# Substitutions in a minibinder against aminoglycoside phosphotransferase

The target is an aminoglycoside phosphotransferase from Actinomycetes: MYGVDASEQPQRMPHGYCNDTVHHDDAVIKRFTGPDAAARASTEVRALRAAFPTVPVPQVKAASDAEITCEFVPGVHGQDLIGPDTAARLLAECGRVLATIHAVPVAAVQAEPHPAGVLIHGDFGPQNMLFDKETLTVAAVLDWEWAHIGQPLEDLAWCEWIVRSHHADCVDALPHLYHGYGAPMPPWPRRQAAMLGKCRAMRQFGARRQDGSATVWQRRTAITQAWRE

The starting binder had 85 residues: GKFKQPKIVVELNFKLDSGVSVTVLILESGDVAVDAFIDEGVDVDADEFADEVAEAVDEFVEENEVNEDQEDEVLEILEEIIEAI

Predicted starting complex, target first:
Amino acid sequence: MYGVDASEQPQRMPHGYCNDTVHHDDAVIKRFTGPDAAARASTEVRALRAAFPTVPVPQVKAASDAEITCEFVPGVHGQDLIGPDTAARLLAECGRVLATIHAVPVAAVQAEPHPAGVLIHGDFGPQNMLFDKETLTVAAVLDWEWAHIGQPLEDLAWCEWIVRSHHADCVDALPHLYHGYGAPMPPWPRRQAAMLGKCRAMRQFGARRQDGSATVWQRRTAITQAWRE
Amino acid sequence: GKFKQPKIVVELNFKLDSGVSVTVLILESGDVAVDAFIDEGVDVDADEFADEVAEAVDEFVEENEVNEDQEDEVLEILEEIIEAI
């Protein structure tokens, strides 16, 4: 989500998702667009507030219907750090932070009703995390608009999907994610089914956007079905 | 074997009048990958869907490097998807 640029001039961050992000002074303003924009913003605010400060997340400074202002957090996106030499350490760190996320009390996120499960980030992976480049520790977990109560495998498998899709030379390091998390890696069919479930959910959201993103996610679903462990 | 991202050599994307969206991928390996998705609340007639798919596939095969065996496999997979719908 955010870079290390602390410029006082408004700066439009790159976007490839439903939202626009602008860095101004020591804050970041995120404006939500597309279907359910106000609800997605509300979801993100609730998740950030429930996770802060136990999970490293930006502190919310202000929120409105479809706009959130957060403190700027310096760091390097994990997608720019992950590679064959770093993947084991980086994925283990992702796993440790994810265990912290899944330990956040559900009551802090959602007053009623209390479904079974844990807090799910909903788009978990190196692409949505800022790291301290020197220590490879997580400085912030970003982009909580898909947060919900669900099963841990949803986040773990999605992190695997990100690695397989965008960092294929790091796939052999995926067991380190599970080691850092503190749980065994489930069998491939369960992991693949969880990845497909998220792909299909994004496909459905894309159909409501009416901007061609449903076709992108349809293609990604077909590719994910073709994967072998 | 190390994981490798499948390489796609043919891609067909179409949305049928029935409301079904279909993606067909032909991989460099010769394998095919197919998925279909129906908007919420849409009822689909299986025979109508099969006819629409066959026509759409025929049109794209003529313009792409898709052999008869690959076309047959795509149609077989789509028949299985139709049965599951």

The site was mostly helical. The binder's three strands lay across target residues R203 to A226, while its N-terminal loop reached R164, A168, V171 and W227. Every residue numbered above 85 in this account belongs to the target.

All structures were predicted, and every judgment of binding was computed from their interfaces rather than measured. Each variant was built on and compared with the baseline, the best design up to that point.

## F3K, S21Q and D35R

Consider F3K, S21Q and D35R together. Predicted affinity fell sharply, and no reliable pose emerged. In the baseline, F3 had packed against the target's R164, A168, V171 and W227, S21 had made a backbone hydrogen bond to Q218, and D35 had formed a salt bridge with R203. Reversing that charge could have caused repulsion, although no substitution was tested alone.

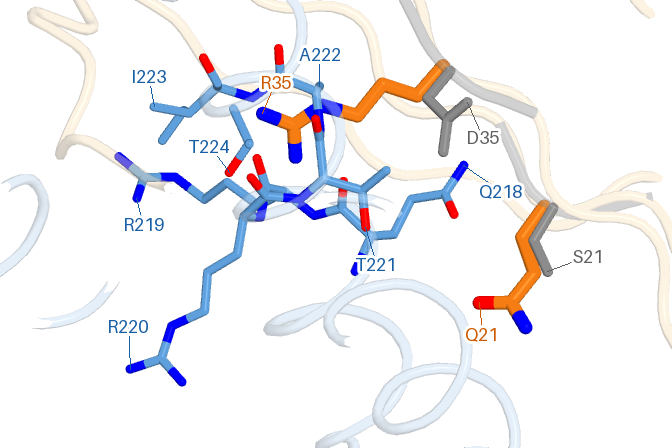
D35R and S21Q laid onto the baseline pose near target Q218, T221 and A222, with old side chains gray, new ones orange and target residues blue. Only one of the repeated predictions is pictured each time, with dashes for its possible hydrogen bonds; the text goes by what most predictions agree on, which may be fewer bonds.

## E11R and F37Y

E11R and F37Y, both within the binding region, strongly disfavored predicted binding and left the pose uncertain. F37 had rested on the target's R203 and Q204. E11 had paired with R219, so arginine there plausibly turned attraction into repulsion.

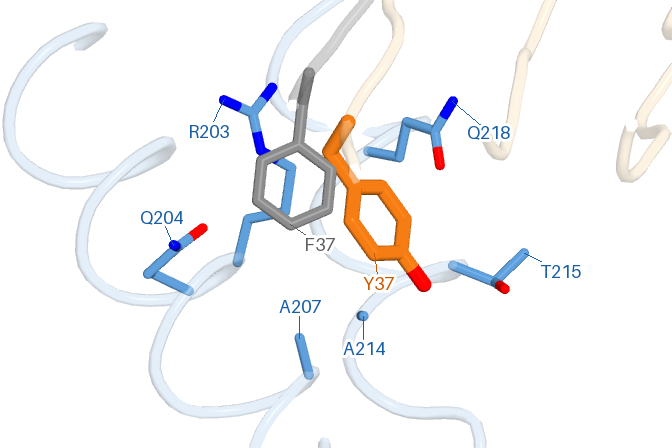
F37Y beside target R203, Q204, A207 and A214.

## E11N and A36L

E11N and A36L yielded a much looser predicted binder, again without a dependable pose. A36 had only grazed the target. Neutral asparagine could not replace E11's salt bridge to R219, though the bulkier leucine may also have interfered.

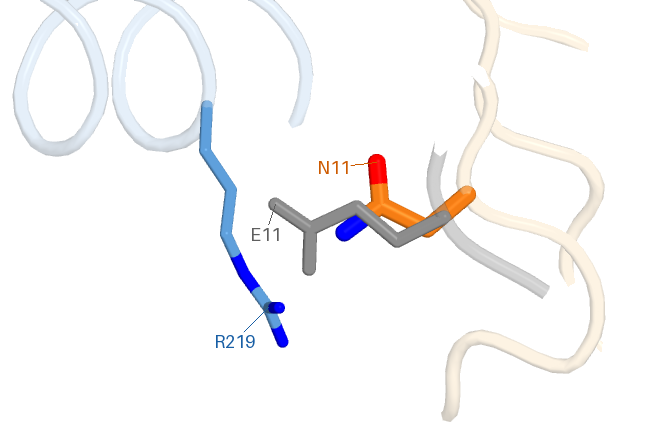
E11N beside target R219.

## L27F

The L27F variant appeared to bind more strongly than the baseline in the prediction. Leucine had scarcely reached the target's A226, whereas phenylalanine packed against it, suggesting that the broad ring covered this small nonpolar residue better. Elsewhere, F37 gained contact with A214 and T23 lost its packing on Q218. L27F was carried forward.

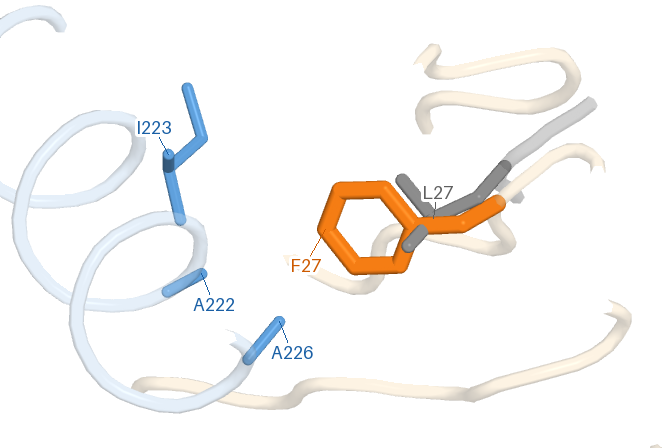
L27F near target A222, I223 and A226.

## K2N and P6A

K2N and P6A probably left the binder holding far less tightly, according to the model. Position 2 only brushed the target's D172 before and after. Alanine, however, lost proline's packing on W227, and Q5's hydrogen bond to W227 and F37's contact with A214 also disappeared. Proline's rigid ring may have helped position the loop.

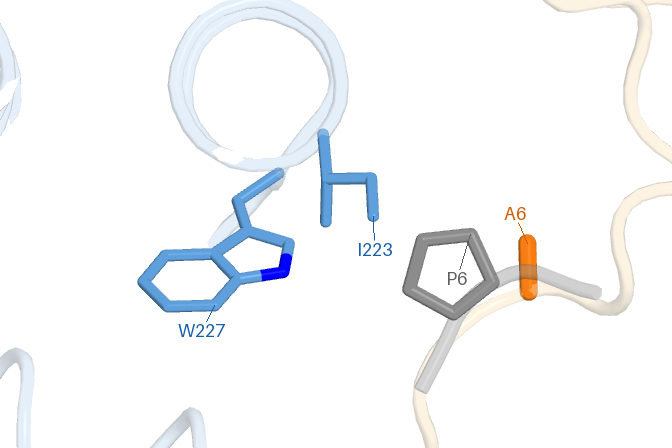
P6A near target I223 and W227.

## T23L, F37Y and E48Q

With T23L, F37Y and E48Q, predicted affinity rose. Leucine packed against the target's Q218 and R219, which threonine had hardly reached, presumably using the nonpolar stems of those long side chains. Y37 kept phenylalanine's contacts with R203, A207, A214 and Q218, position 48 stayed off the interface, and L25 lost contact with I223.

L23 offered the clearest explanation, but its effect was not isolated. Tyrosine's acceptance here also pointed to E11R as the likelier problem in their earlier pairing. All three substitutions entered the baseline.

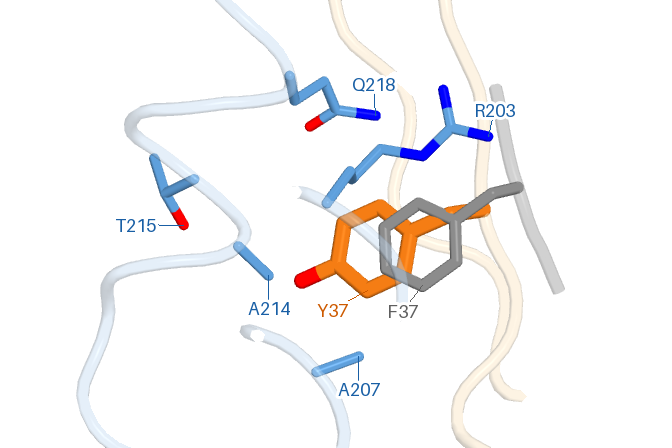
F37Y beside target R203, A207, A214 and Q218.

## A33G

Consider A33G. Predicted affinity dropped below the baseline's. Alanine's methyl group had packed on the target's A222, which glycine barely reached. F27 gained contact with I223, while E11 lost packing on R219. Removing the methyl probably left a gap, and glycine may also have loosened the strand.

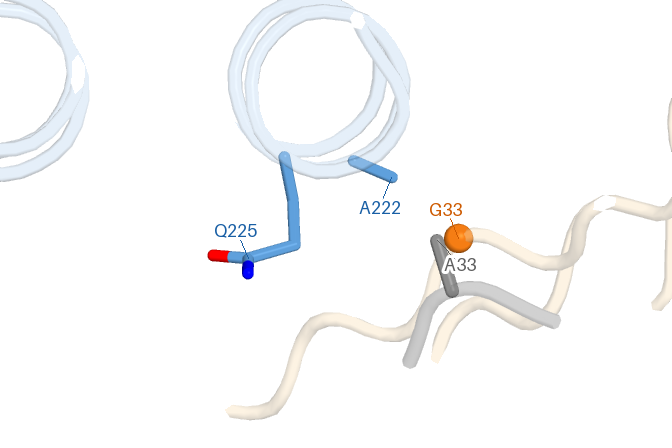
A33G near target A222 and Q225.

## L23E

L23E strongly disfavored binding in the prediction. Glutamate still packed against the target's Q218 and R219 but made no salt bridge. Nearby, D35 lost its packing on R203 and T221 and a hydrogen bond to Q218. Even beside an arginine, this position seemed better suited to a nonpolar side chain than to a partly buried charge.

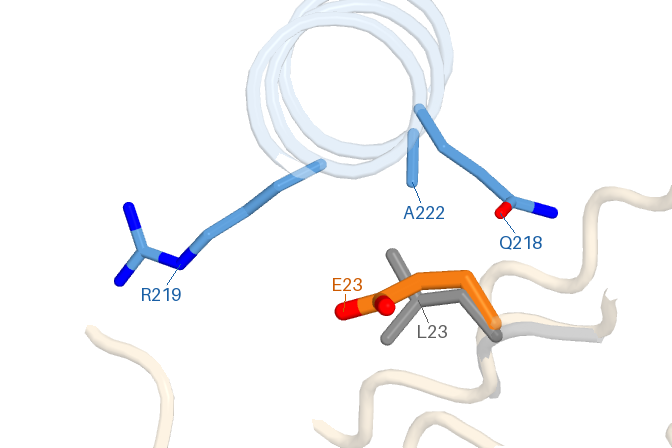
L23E beside target Q218, R219 and A222.

## E11M and D35N

E11M and D35N gave a far weaker predicted binder in a different pose. M11 now skimmed the target's A99, G180 and Y181, while N35 packed on A103 and hydrogen-bonded to the backbone of H102 and V104. Removing both acids had eliminated the salt bridges to R219 and R203, which had probably helped anchor the original orientation.

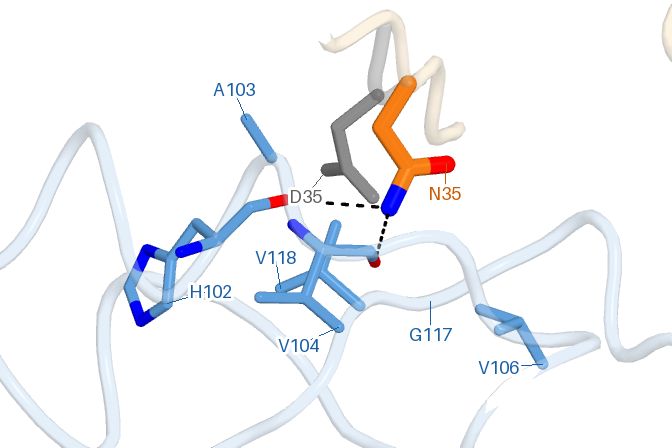
D35N near target H102, A103 and V104, with the old binder laid onto the new pose.

## S21H, L23S and A33L

The variant carrying S21H, L23S and A33L was predicted to bind much less strongly. H21 lost the backbone hydrogen bond to the target's Q218, and S23 touched Q218 but no longer R219. L33 reached Q225 as well as A222, and P6, I8 and N13 gained contacts, yet D35 lost packing on R203 and T221. The peripheral gains apparently could not offset the central losses.

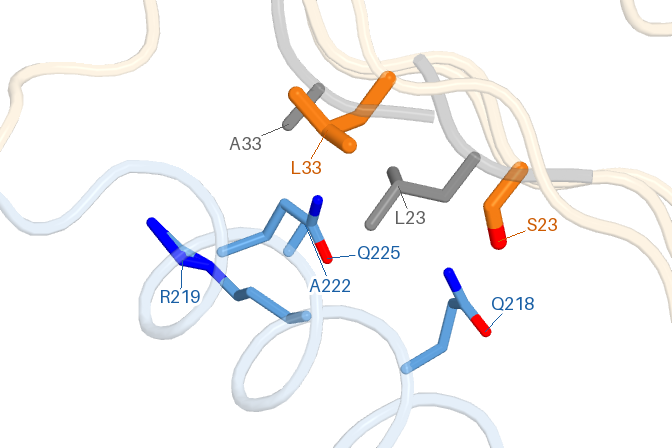
L23S and A33L near target Q218, R219, A222 and Q225.

## Q5G, F27Y and A33P

Q5G, F27Y and A33P probably weakened binding greatly, and the prediction produced no trustworthy pose. Glycine removed the side chain of Q5, which had hydrogen-bonded to the target's W227 and the backbone of R164. Tyrosine added a hydroxyl to the ring that had covered A226, and proline, a poor fit for most strands, replaced the alanine facing A222. Any of these could have contributed.

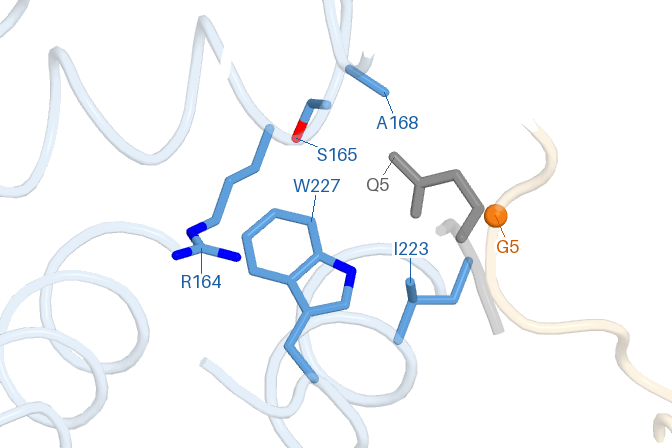
Q5G laid onto the baseline pose near target R164 and W227.

## D31W and A36I

When D31W and A36I were introduced, predicted affinity fell steeply. Tryptophan packed on the target's A226 but gave up D31's salt bridge to R228, apparently a poor exchange. Position 36 remained marginal to the interface, although neighboring D35 lost packing on R203, so isoleucine may have shared responsibility.

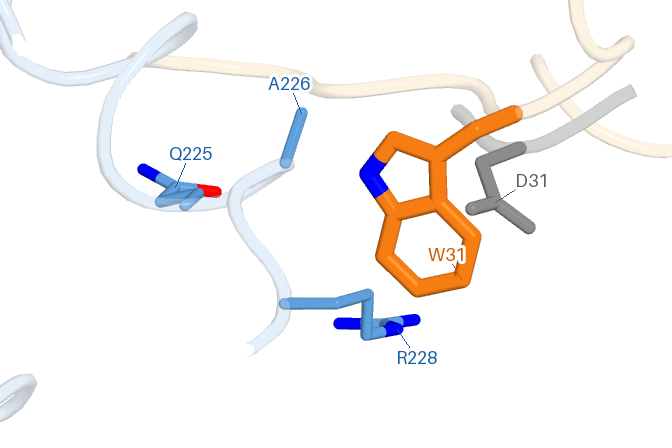
D31W near target Q225, A226 and R228.

## A33R

Consider A33R alone. Predicted affinity was greatly reduced. Arginine exchanged alanine's contact with the target's A222 for one with A226 and brought positive charge close to R228. L25 also lost A222, and D35 lost packing on R203 and T221. Bulk and repulsion probably both disturbed the fit.

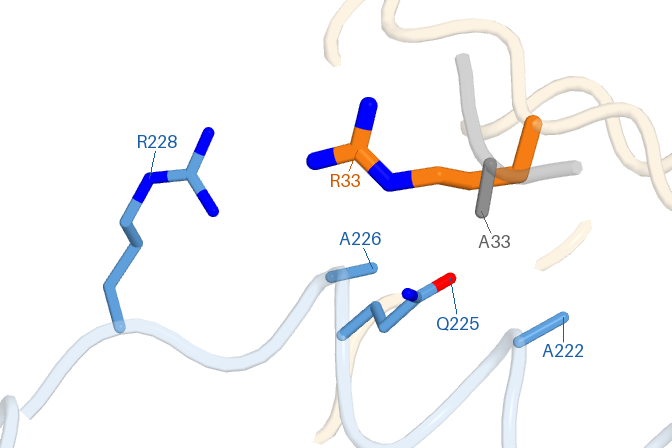
A33R near target A222, A226 and R228.

## V22Q and L23I

V22Q and L23I were strongly unfavorable to predicted binding, and no convincing pose remained. V22 had barely met the target's Q218, while L23 had packed on Q218 and R219. The old contacts did not explain so large a loss. Glutamine may have destabilized the strand, or isoleucine's different branching may have fitted poorly.

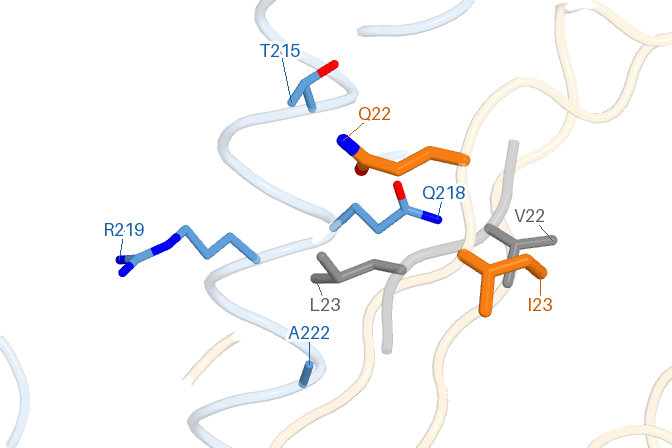
L23I and V22Q laid onto the baseline pose near target Q218 and R219.

## F3M and P6Y

F3M and P6Y produced a looser predicted binder. Neither new residue kept steady contact with the target, so the loop's packing around R164, A168, V171 and W227 was lost, along with both of Q5's hydrogen bonds. F27 gained contact with I223. The loop seemed to require particular shapes as well as hydrophobicity.

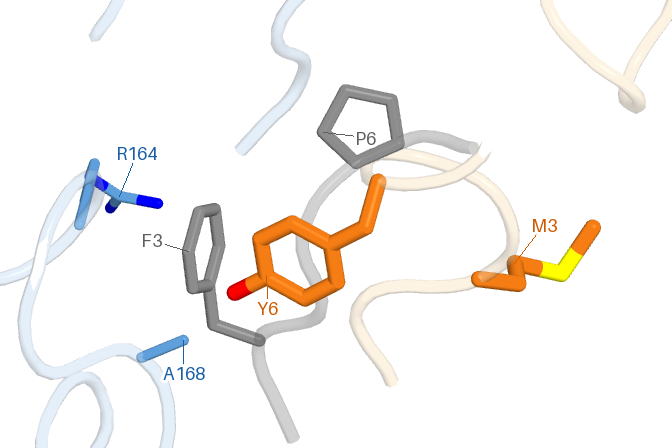
F3M and P6Y near target R164 and A168, with the old binder laid onto the new pose.

## F14V and S21N

The F14V and S21N variant seemed, by prediction, to bind more strongly than the baseline. Position 14 had no steady target contact in either form, and N21 kept serine's backbone hydrogen bond to the target's Q218. P6 gained packing on I223 and A33 on Q225, while E11 lost packing on R219. The substituted residues' own contacts did not explain the gain, which may have been indirect. Both substitutions were retained.

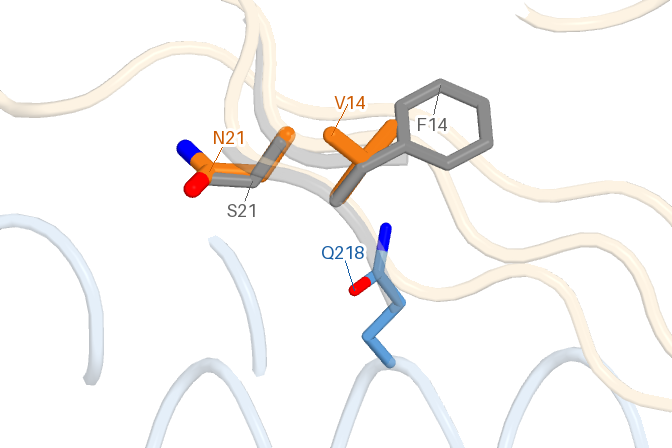
S21N and F14V, shown with target Q218.

## Q5Y and F27M

Q5Y and F27M probably left binding much weaker, judging by the prediction. Y5 packed on the target's R164 and kept the hydrogen bond to its backbone, but lost the one to W227. M27 still touched A226, though without a flat ring, and A33 lost contact with Q225. Either substitution could have been responsible.

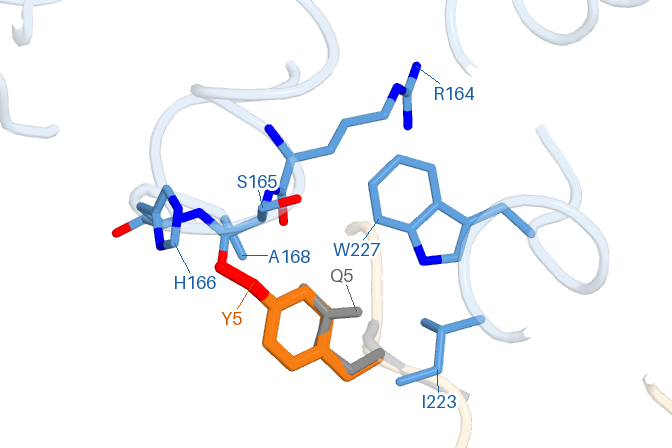
Q5Y near target R164, A168 and W227.

## The final design

The best design combined F14V, S21N, T23L, L27F, F37Y and E48Q. It was predicted to bind far better than the starting binder, with a confidently modelled interface.

Its sequence was: GKFKQPKIVVELNVKLDSGVNVLVLIFESGDVAVDAYIDEGVDVDADQFADEVAEAVDEFVEENEVNEDQEDEVLEILEEIIEAI

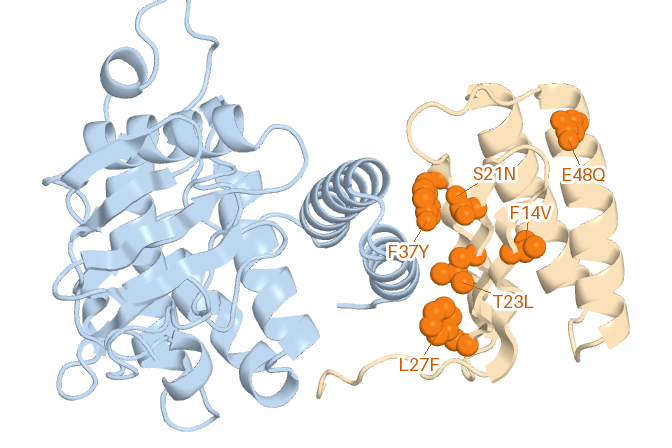
The final complex, with the target pale blue, the binder pale orange and side chains that differ from the start as orange spheres.

## What the target wants from a binder

The predictions favored nonpolar packing along the target helix, flanked by acids facing its arginines. Binder residues E11, D31 and D35 paired with R219, R228 and R203, and every variant that removed one was predicted to bind far worse, though always alongside other substitutions. E40 also paired with R208 in the final model but was never varied.

In the center, the predictions favored leucine at 23 against the target's Q218 and R219, phenylalanine at 27 over A226, and alanine at 33 beside L25 on A222. Position 37 accommodated either phenylalanine or tyrosine, and serine or asparagine at 21 preserved the backbone hydrogen bond to Q218. In the loop, F3, Q5 and P6 were best kept to hold the patch around R164 and W227.

The predictions argued against positive charge near the target's arginines, an acid at 23, shrinking or enlarging A33, and trading salt bridges or hydrogen bonds for extra bulk.